The target is a thioesterase, an enzyme that cleaves thioester bonds, from an unclassified Streptomyces; the sequence may cover just one domain. The binding site is a patch of strands and neighboring loops, where a 93-residue minibinder rests its first helix and fifth strand.

Target sequence: MDPQTAQKILVDNFAPWVLDLNLTVEEVGARHAVLRLPWDARLARDGGGMSGQAMMAAADTATVIAVSAARDAYGPMTTVQQSTSFQRPVVGADVLVDARVTKLGRRMAFAEITLTAEGADEPAARASTVYALLG

Starting binder: GEQVEPGVYIDFSDNISDEQKQEIRAFFAAMRQAGISLLRQQLGEKFDVANLTFDHTAEKESDGRFRLTLTVYDKNGNEILRLEEELTEEDFQ

Structure prediction before any mutation:
Amino acid sequence: MDPQTAQKILVDNFAPWVLDLNLTVEEVGARHAVLRLPWDARLARDGGGMSGQAMMAAADTATVIAVSAARDAYGPMTTVQQSTSFQRPVVGADVLVDARVTKLGRRMAFAEITLTAEGADEPAARASTVYALLG
Amino acid sequence: GEQVEPGVYIDFSDNISDEQKQEIRAFFAAMRQAGISLLRQQLGEKFDVANLTFDHTAEKESDGRFRLTLTVYDKNGNEILRLEEELTEEDFQ
């Protein structure tokens, strides 16, 4: 799957509020995708850090791209689980969202996601997701 | 199989270790969630998931692969869904 196809999936298939995150595809591989979540003051909480909701939505969205890459096709799928651990705040930096498919089954997909502020040595958050493949 | 929660039954073949059983139980929980999503896609978003029976089996093959099956029965005992997934030893690392 090429990055242009992955970017079109992002633009065409998500709710308007997810599109407002302005996610872009930085990289698409055989079983992974890296998305950029741009810094936007609208995503900040009191105290100035990026909201966990924005990061959880970015992790969930990046999983769809990574799973589509692993299948070499986009099709209906839905989140059945997400677990996210927030380790460090993100302030005034874009976040690189690295989603990697760890298992692609017949009707299920599993992914691990790291969310890293650009320029940081350590992830700000980590997520695990499980998806049902509906078709 | 052994009832582990109301309406949830699991049967393991004899050659599966207790440690692997614990990891497989977590996988079965994810399979049930995926099964509910599939039932709602097939039968409608308002499909009532109350009173379903979830029957899981895990069988370890001679080559070390695990065959995992979920069968779902409605309140009247009719089979309405069957899922099969495979694990390998690599999945337990």

Every structure and binding effect described here comes from computation, not measurement. Each step makes substitutions in the template, meaning the best binder so far, and is judged against it.

With T71I and E85V, is binding to the target tightened or loosened? Greatly loosened, the prediction suggests, and no reliable pose remains. Binder T71, on the fourth strand, has no steady target contact. E85, on the fifth, lies against target G105, R106 and M108 and hydrogen bonds to the backbone of R106 and R107. A valine side chain cannot make those bonds, a plausible cause, though T71I may contribute. The template stays.

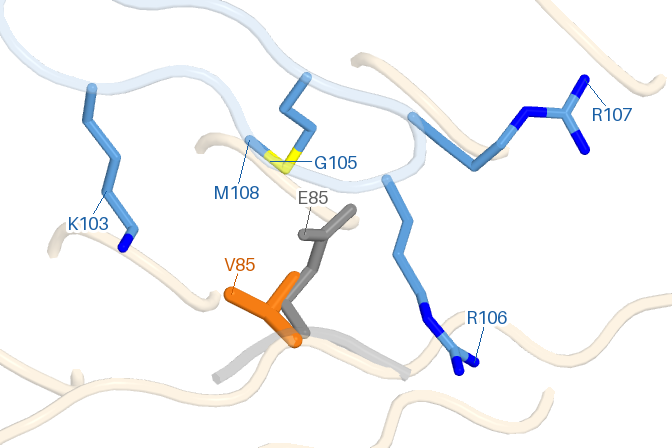
E85V on the template's pose near target G105, R106, R107 and M108, with the old side chain gray, the new one orange and target residues blue. In every panel, a dashed line is a polar contact in that particular model; some don't hold up in repeat predictions, and the text doesn't count them.

Suppose A30I and A34N were introduced into the binder. What would happen to its binding? It would probably weaken sharply, with no dependable pose. On the binder's helix, A30 meets target F110, and A34 meets M108 and A132. Larger side chains may crowd this nonpolar surface, and asparagine also brings a polar group. Neither is kept.

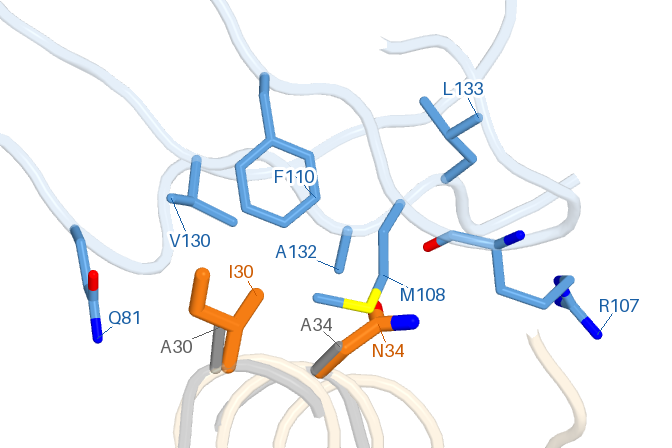
A30I and A34N on the template's pose near target M108, F110, V130 and A132.

What is your best estimate: do S37V and L38I strengthen, weaken or preserve binding? They strengthen it, by this prediction. On the helix, S37 only grazes the target, whereas V37 rests on target V80. I38 meets target A132 in place of leucine's R107 and L134, and binder L83 picks up R107. Better nonpolar packing may outweigh what is lost: binder F27's contact with M108, Q33's with V80, and Q41's hydrogen bond to the L134 backbone. Both substitutions enter the template.

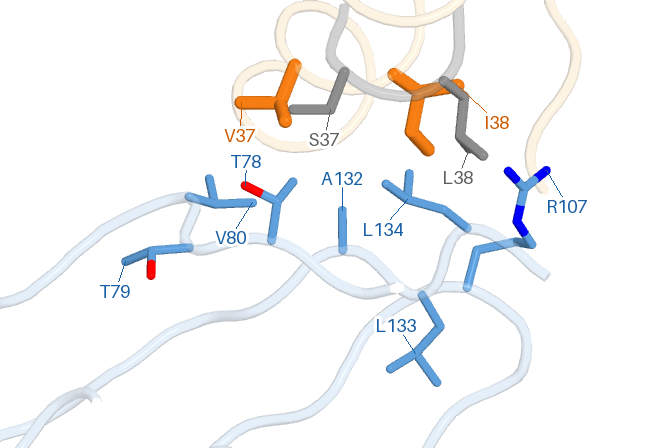
S37V and L38I near target V80, R107, A132 and L134.

How do F27Q and A34L change binding? They are predicted to erode it severely, leaving no trustworthy pose. Binder F27 lays its ring against target K103 and F110, while A34 sits against M108. Glutamine gives up the aromatic surface, and leucine may be too bulky for alanine's place. Either could be responsible, and both are dropped.

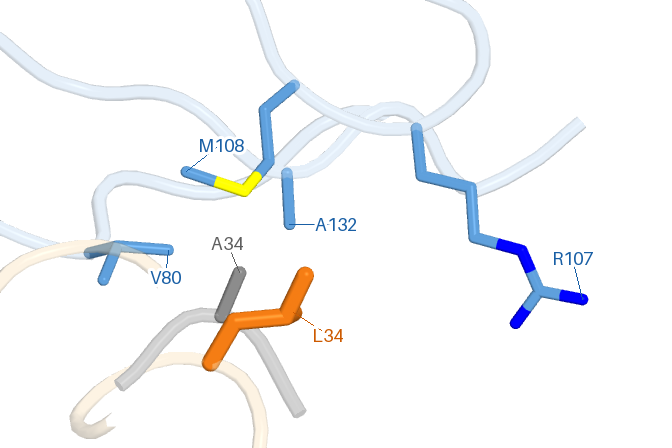
A34L near target V80, R107, M108 and A132.

With V37I and E84V, is binding tightened or loosened? Much loosened, by the look of the model. Binder I37 touches target V80 as valine does, and V84 settles against target R106, which E84 only brushes in this template. Binder I38 loses target A132, but these contacts hardly explain so large a fall. The template is unchanged.

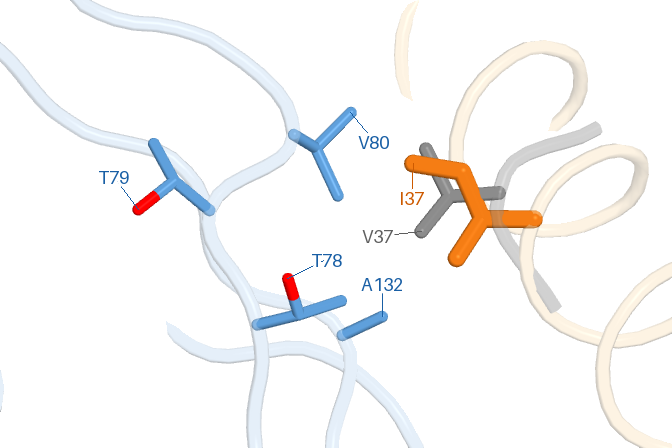
V37I near target T78, V80 and A132.

Suppose V37A and Q41Y were introduced. What would happen to binding? It is predicted to improve. Binder Q41, on the helix, touches target L134; tyrosine covers both L134 and P76, and aromatic rings often pack well on proline. A37 gives up valine's firm contact with V80, and I38 loses A132. However, binder F27, Q33 and A34 regain target M108, V80 and A132, respectively, so the smaller residue may let the helix settle. The credit is shared, and both join the template.

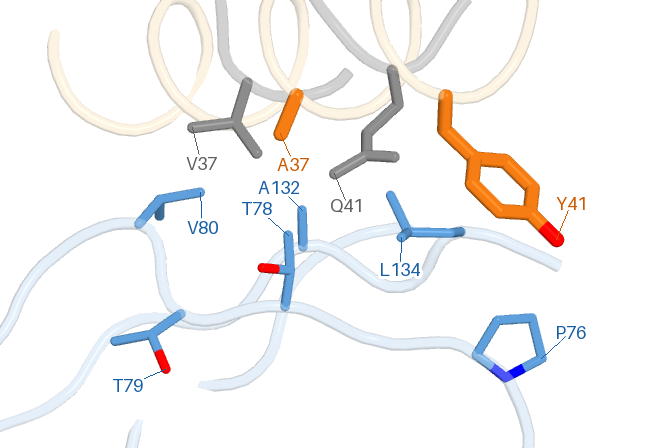
V37A and Q41Y near target P76, T78, V80 and L134.

Would you estimate that D11E and L83I strengthen, weaken or preserve binding? They preserve it, by this computed estimate. Position 11, on the binder's second strand, has no lasting target contact with either acid. At 83, isoleucine leans on target R107 just as leucine does, presumably offering a similar surface. The template stands.

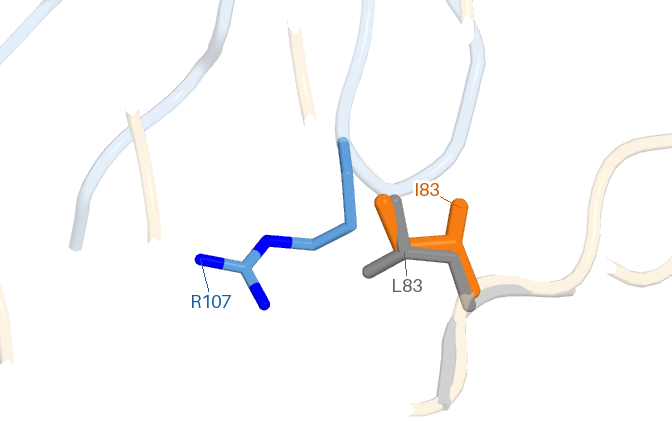
L83I beside target R107.

How, do F27W and E85R change binding? They erode it badly in the prediction, and the pose becomes uncertain. Binder F27 fits against target K103, M108 and F110, where tryptophan may be too large. Arginine replaces E85, which hydrogen bonds to the target backbone, with a positive charge near target K103, R106 and R107. Both explanations are plausible, and neither substitution is retained.

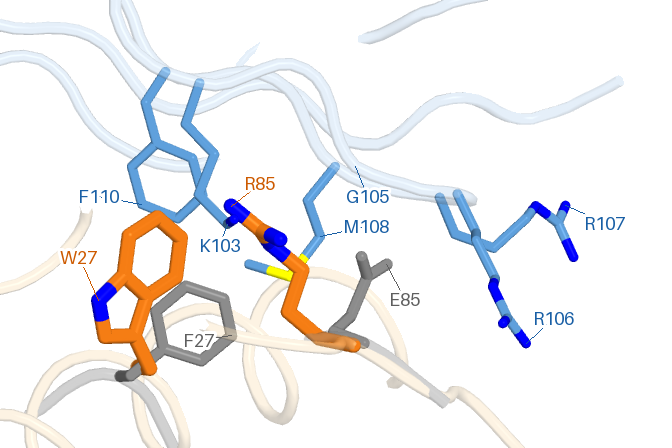
F27W and E85R on the template's pose near target K103, R106, R107, M108 and F110.

With Q33M and D91P, is binding tightened or loosened? Loosened, according to the model. Binder Q33 touches target V80 and Q81 and hydrogen bonds to Q81; methionine keeps only the packing against Q81. D91, in a binder loop, forms a salt bridge with target K103, whereas proline makes no steady contact. Losing either polar link could account for the decline, and the template keeps both original residues.

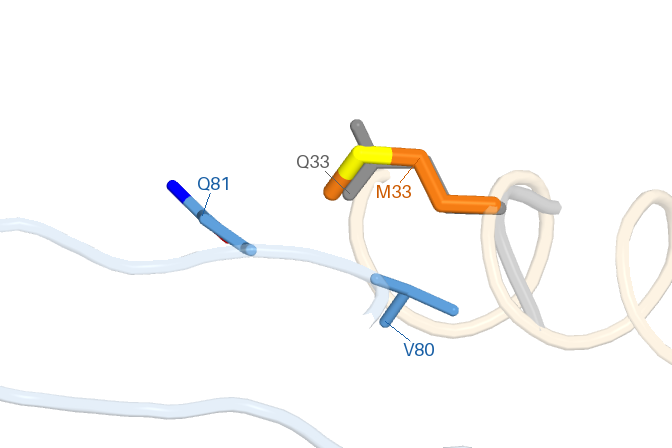
Q33M near target V80 and Q81.

Suppose F47L and R67E were introduced. What would happen to binding? Probably little change at all, the model suggests. Binder positions 47, in a loop, and 67, on the fourth strand, make no steady target contact before or after. That is likely why even a reversed charge matters little. Neither is adopted.

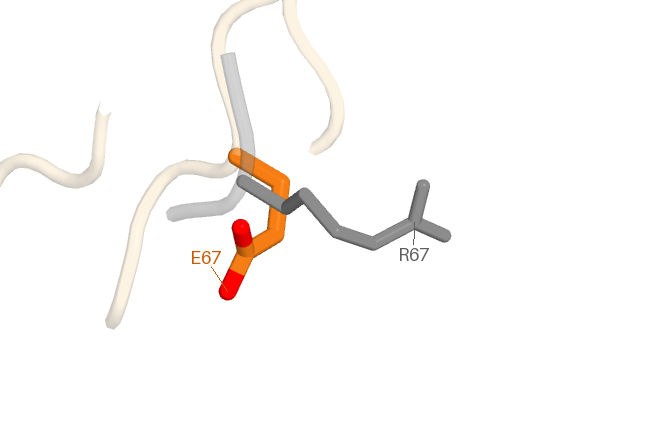
R67E, with no target residue close enough to be drawn.

By your best estimate, do F27V and A37P strengthen, weaken or preserve binding? They weaken it, by this prediction. Binder V27 keeps none of phenylalanine's contacts with target K103, M108 and F110, apparently being too short. P37 gains target T78, but proline can distort a helix, and binder E85 no longer packs against target R106. The template stays.

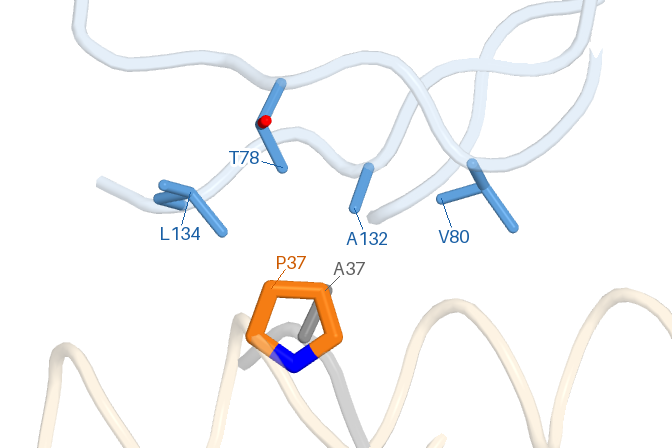
A37P near target T78, V80, A132 and L134.

How do A30L and E85M change binding? They are expected to erode it. Binder A30 only skims the target in this template, while leucine presses on target Q81, F110 and V130. M85 reaches target K103, M108 and F110 but lacks glutamate's hydrogen bonds to the backbone. Binder F27 also loses K103 and M108, and Q33 loses its hydrogen bond to Q81. The new packing seems a poor exchange, and neither substitution is kept.

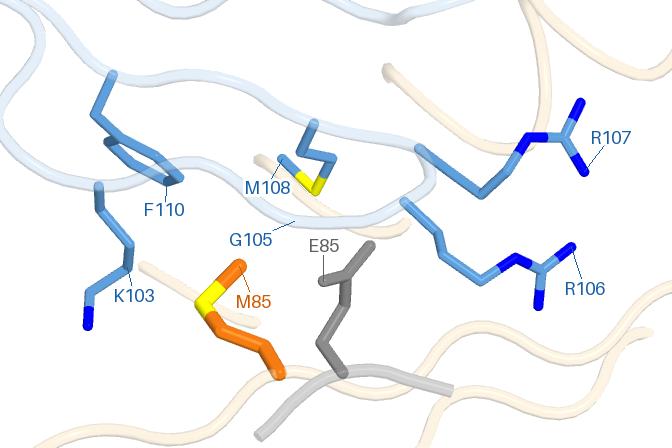
E85M near target K103, R106, R107, M108 and F110.

With E84R and E86D, is binding tightened or loosened? Seemingly neither, in the model. Binder E84 forms a salt bridge with target R106 in this template. R84 instead puts like charges close together, although it makes a backbone hydrogen bond to R106. Meanwhile D86 keeps its predecessor's backbone bond to target K103 and takes over the salt bridge with R106, which may compensate. The template is unchanged.

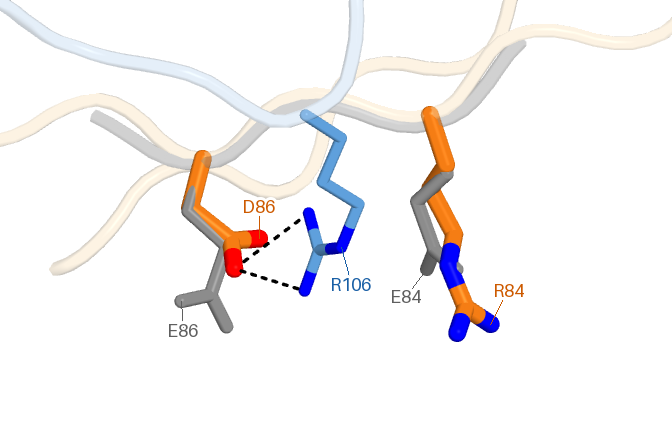
E84R and E86D beside target R106.

Suppose I38V and L83K were introduced. What would happen to binding? It is predicted to weaken greatly, with no convincing pose. Binder I38 and L83 both lie against target R107. Valine shortens one nonpolar contact, and lysine brings a positive charge toward the arginine. Either could unsettle the interface, so the cause stays open. Both are discarded.

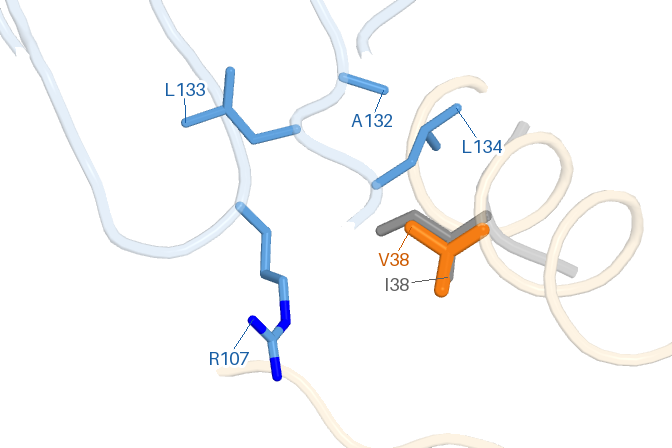
I38V near target R107, A132, L133 and L134.

Would you expect A30V and A37Y to strengthen, weaken or preserve binding? They weaken it, by this computed estimate. Both alanines only graze the target, whereas binder V30 meets target M108 and V130, and Y37 meets T78 and V80. Yet binder F27, Q33 and A34 lose their packing against target K103, Q81 and A132, respectively. The added bulk may shift the helix, and the template stands.

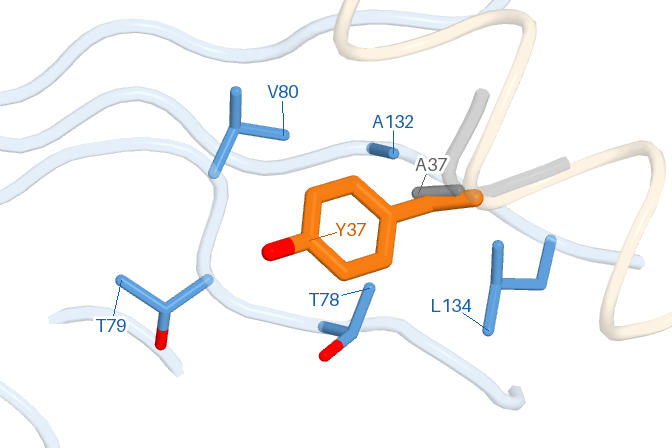
A37Y near target T78, V80, A132 and L134.

How do A34L and E85Q change binding? They are predicted to erode it heavily, and no credible pose emerges. Leucine again enlarges binder A34, which nestles against target M108 and A132. Glutamine resembles E85 in shape but lacks its charge, so it may hold the backbone of target R106 and R107 less well. Neither is tested alone, and neither is carried forward.

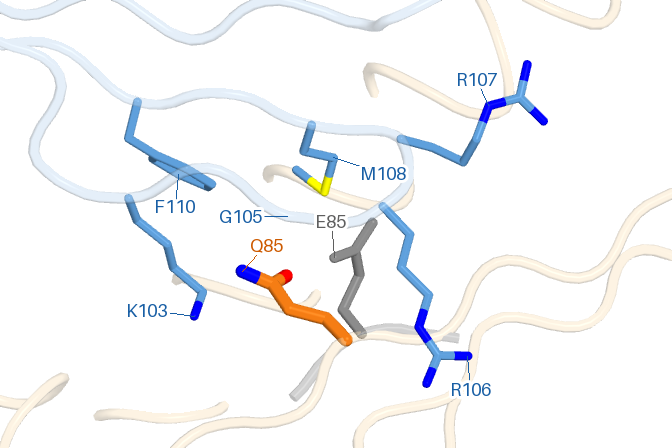
E85Q on the template's pose near target G105, R106, R107 and M108.

The best design overall is therefore the template from step six, which differs from the start by S37A, L38I and Q41Y. Its predicted binding is far better than the starting binder's, and its interface is modelled with confidence.

Final binder: GEQVEPGVYIDFSDNISDEQKQEIRAFFAAMRQAGIAILRYQLGEKFDVANLTFDHTAEKESDGRFRLTLTVYDKNGNEILRLEEELTEEDFQ

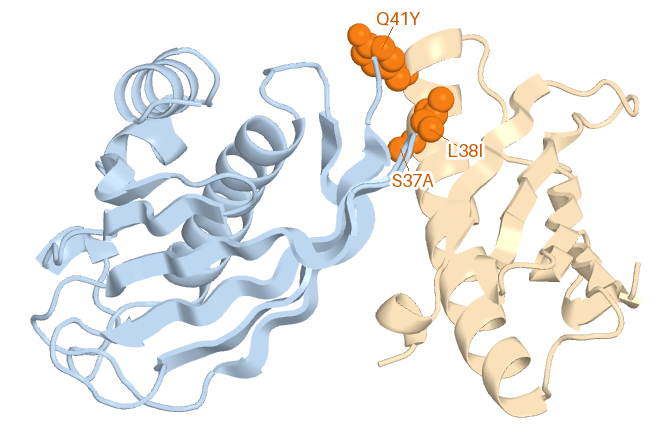
The final complex, with the target pale blue, the binder pale orange and side chains that differ from the start as orange spheres.

What does this target want from a binder? Because the substitutions come in pairs, each preference is an inference. Along the binder's helix, the predictions favor phenylalanine at 27 against target K103, M108 and F110, with M31 also on M108, and glutamine at 33 to hydrogen bond with Q81. They favor small alanines at 30, 34 and 37, isoleucine at 38 against R107, and tyrosine at 41 over P76 and L134.

Along the binder's fifth strand and the following loop, they favor glutamate at 85 to hold the backbone of target R106 and R107, and leucine or isoleucine at 83. They also favor an acid at 84 or 86 to pair with target R106, while the backbone of 86, the side chain of L87 and an aspartate at 91 engage K103.

The predictions argue against replacing binder F27 or E85, enlarging A30 or A34, putting a bulky residue or proline at 37, and bringing positive charge to 83 or 85. Extra contacts seem to be of little use here when they cost the helix its close fit or the binder its polar links.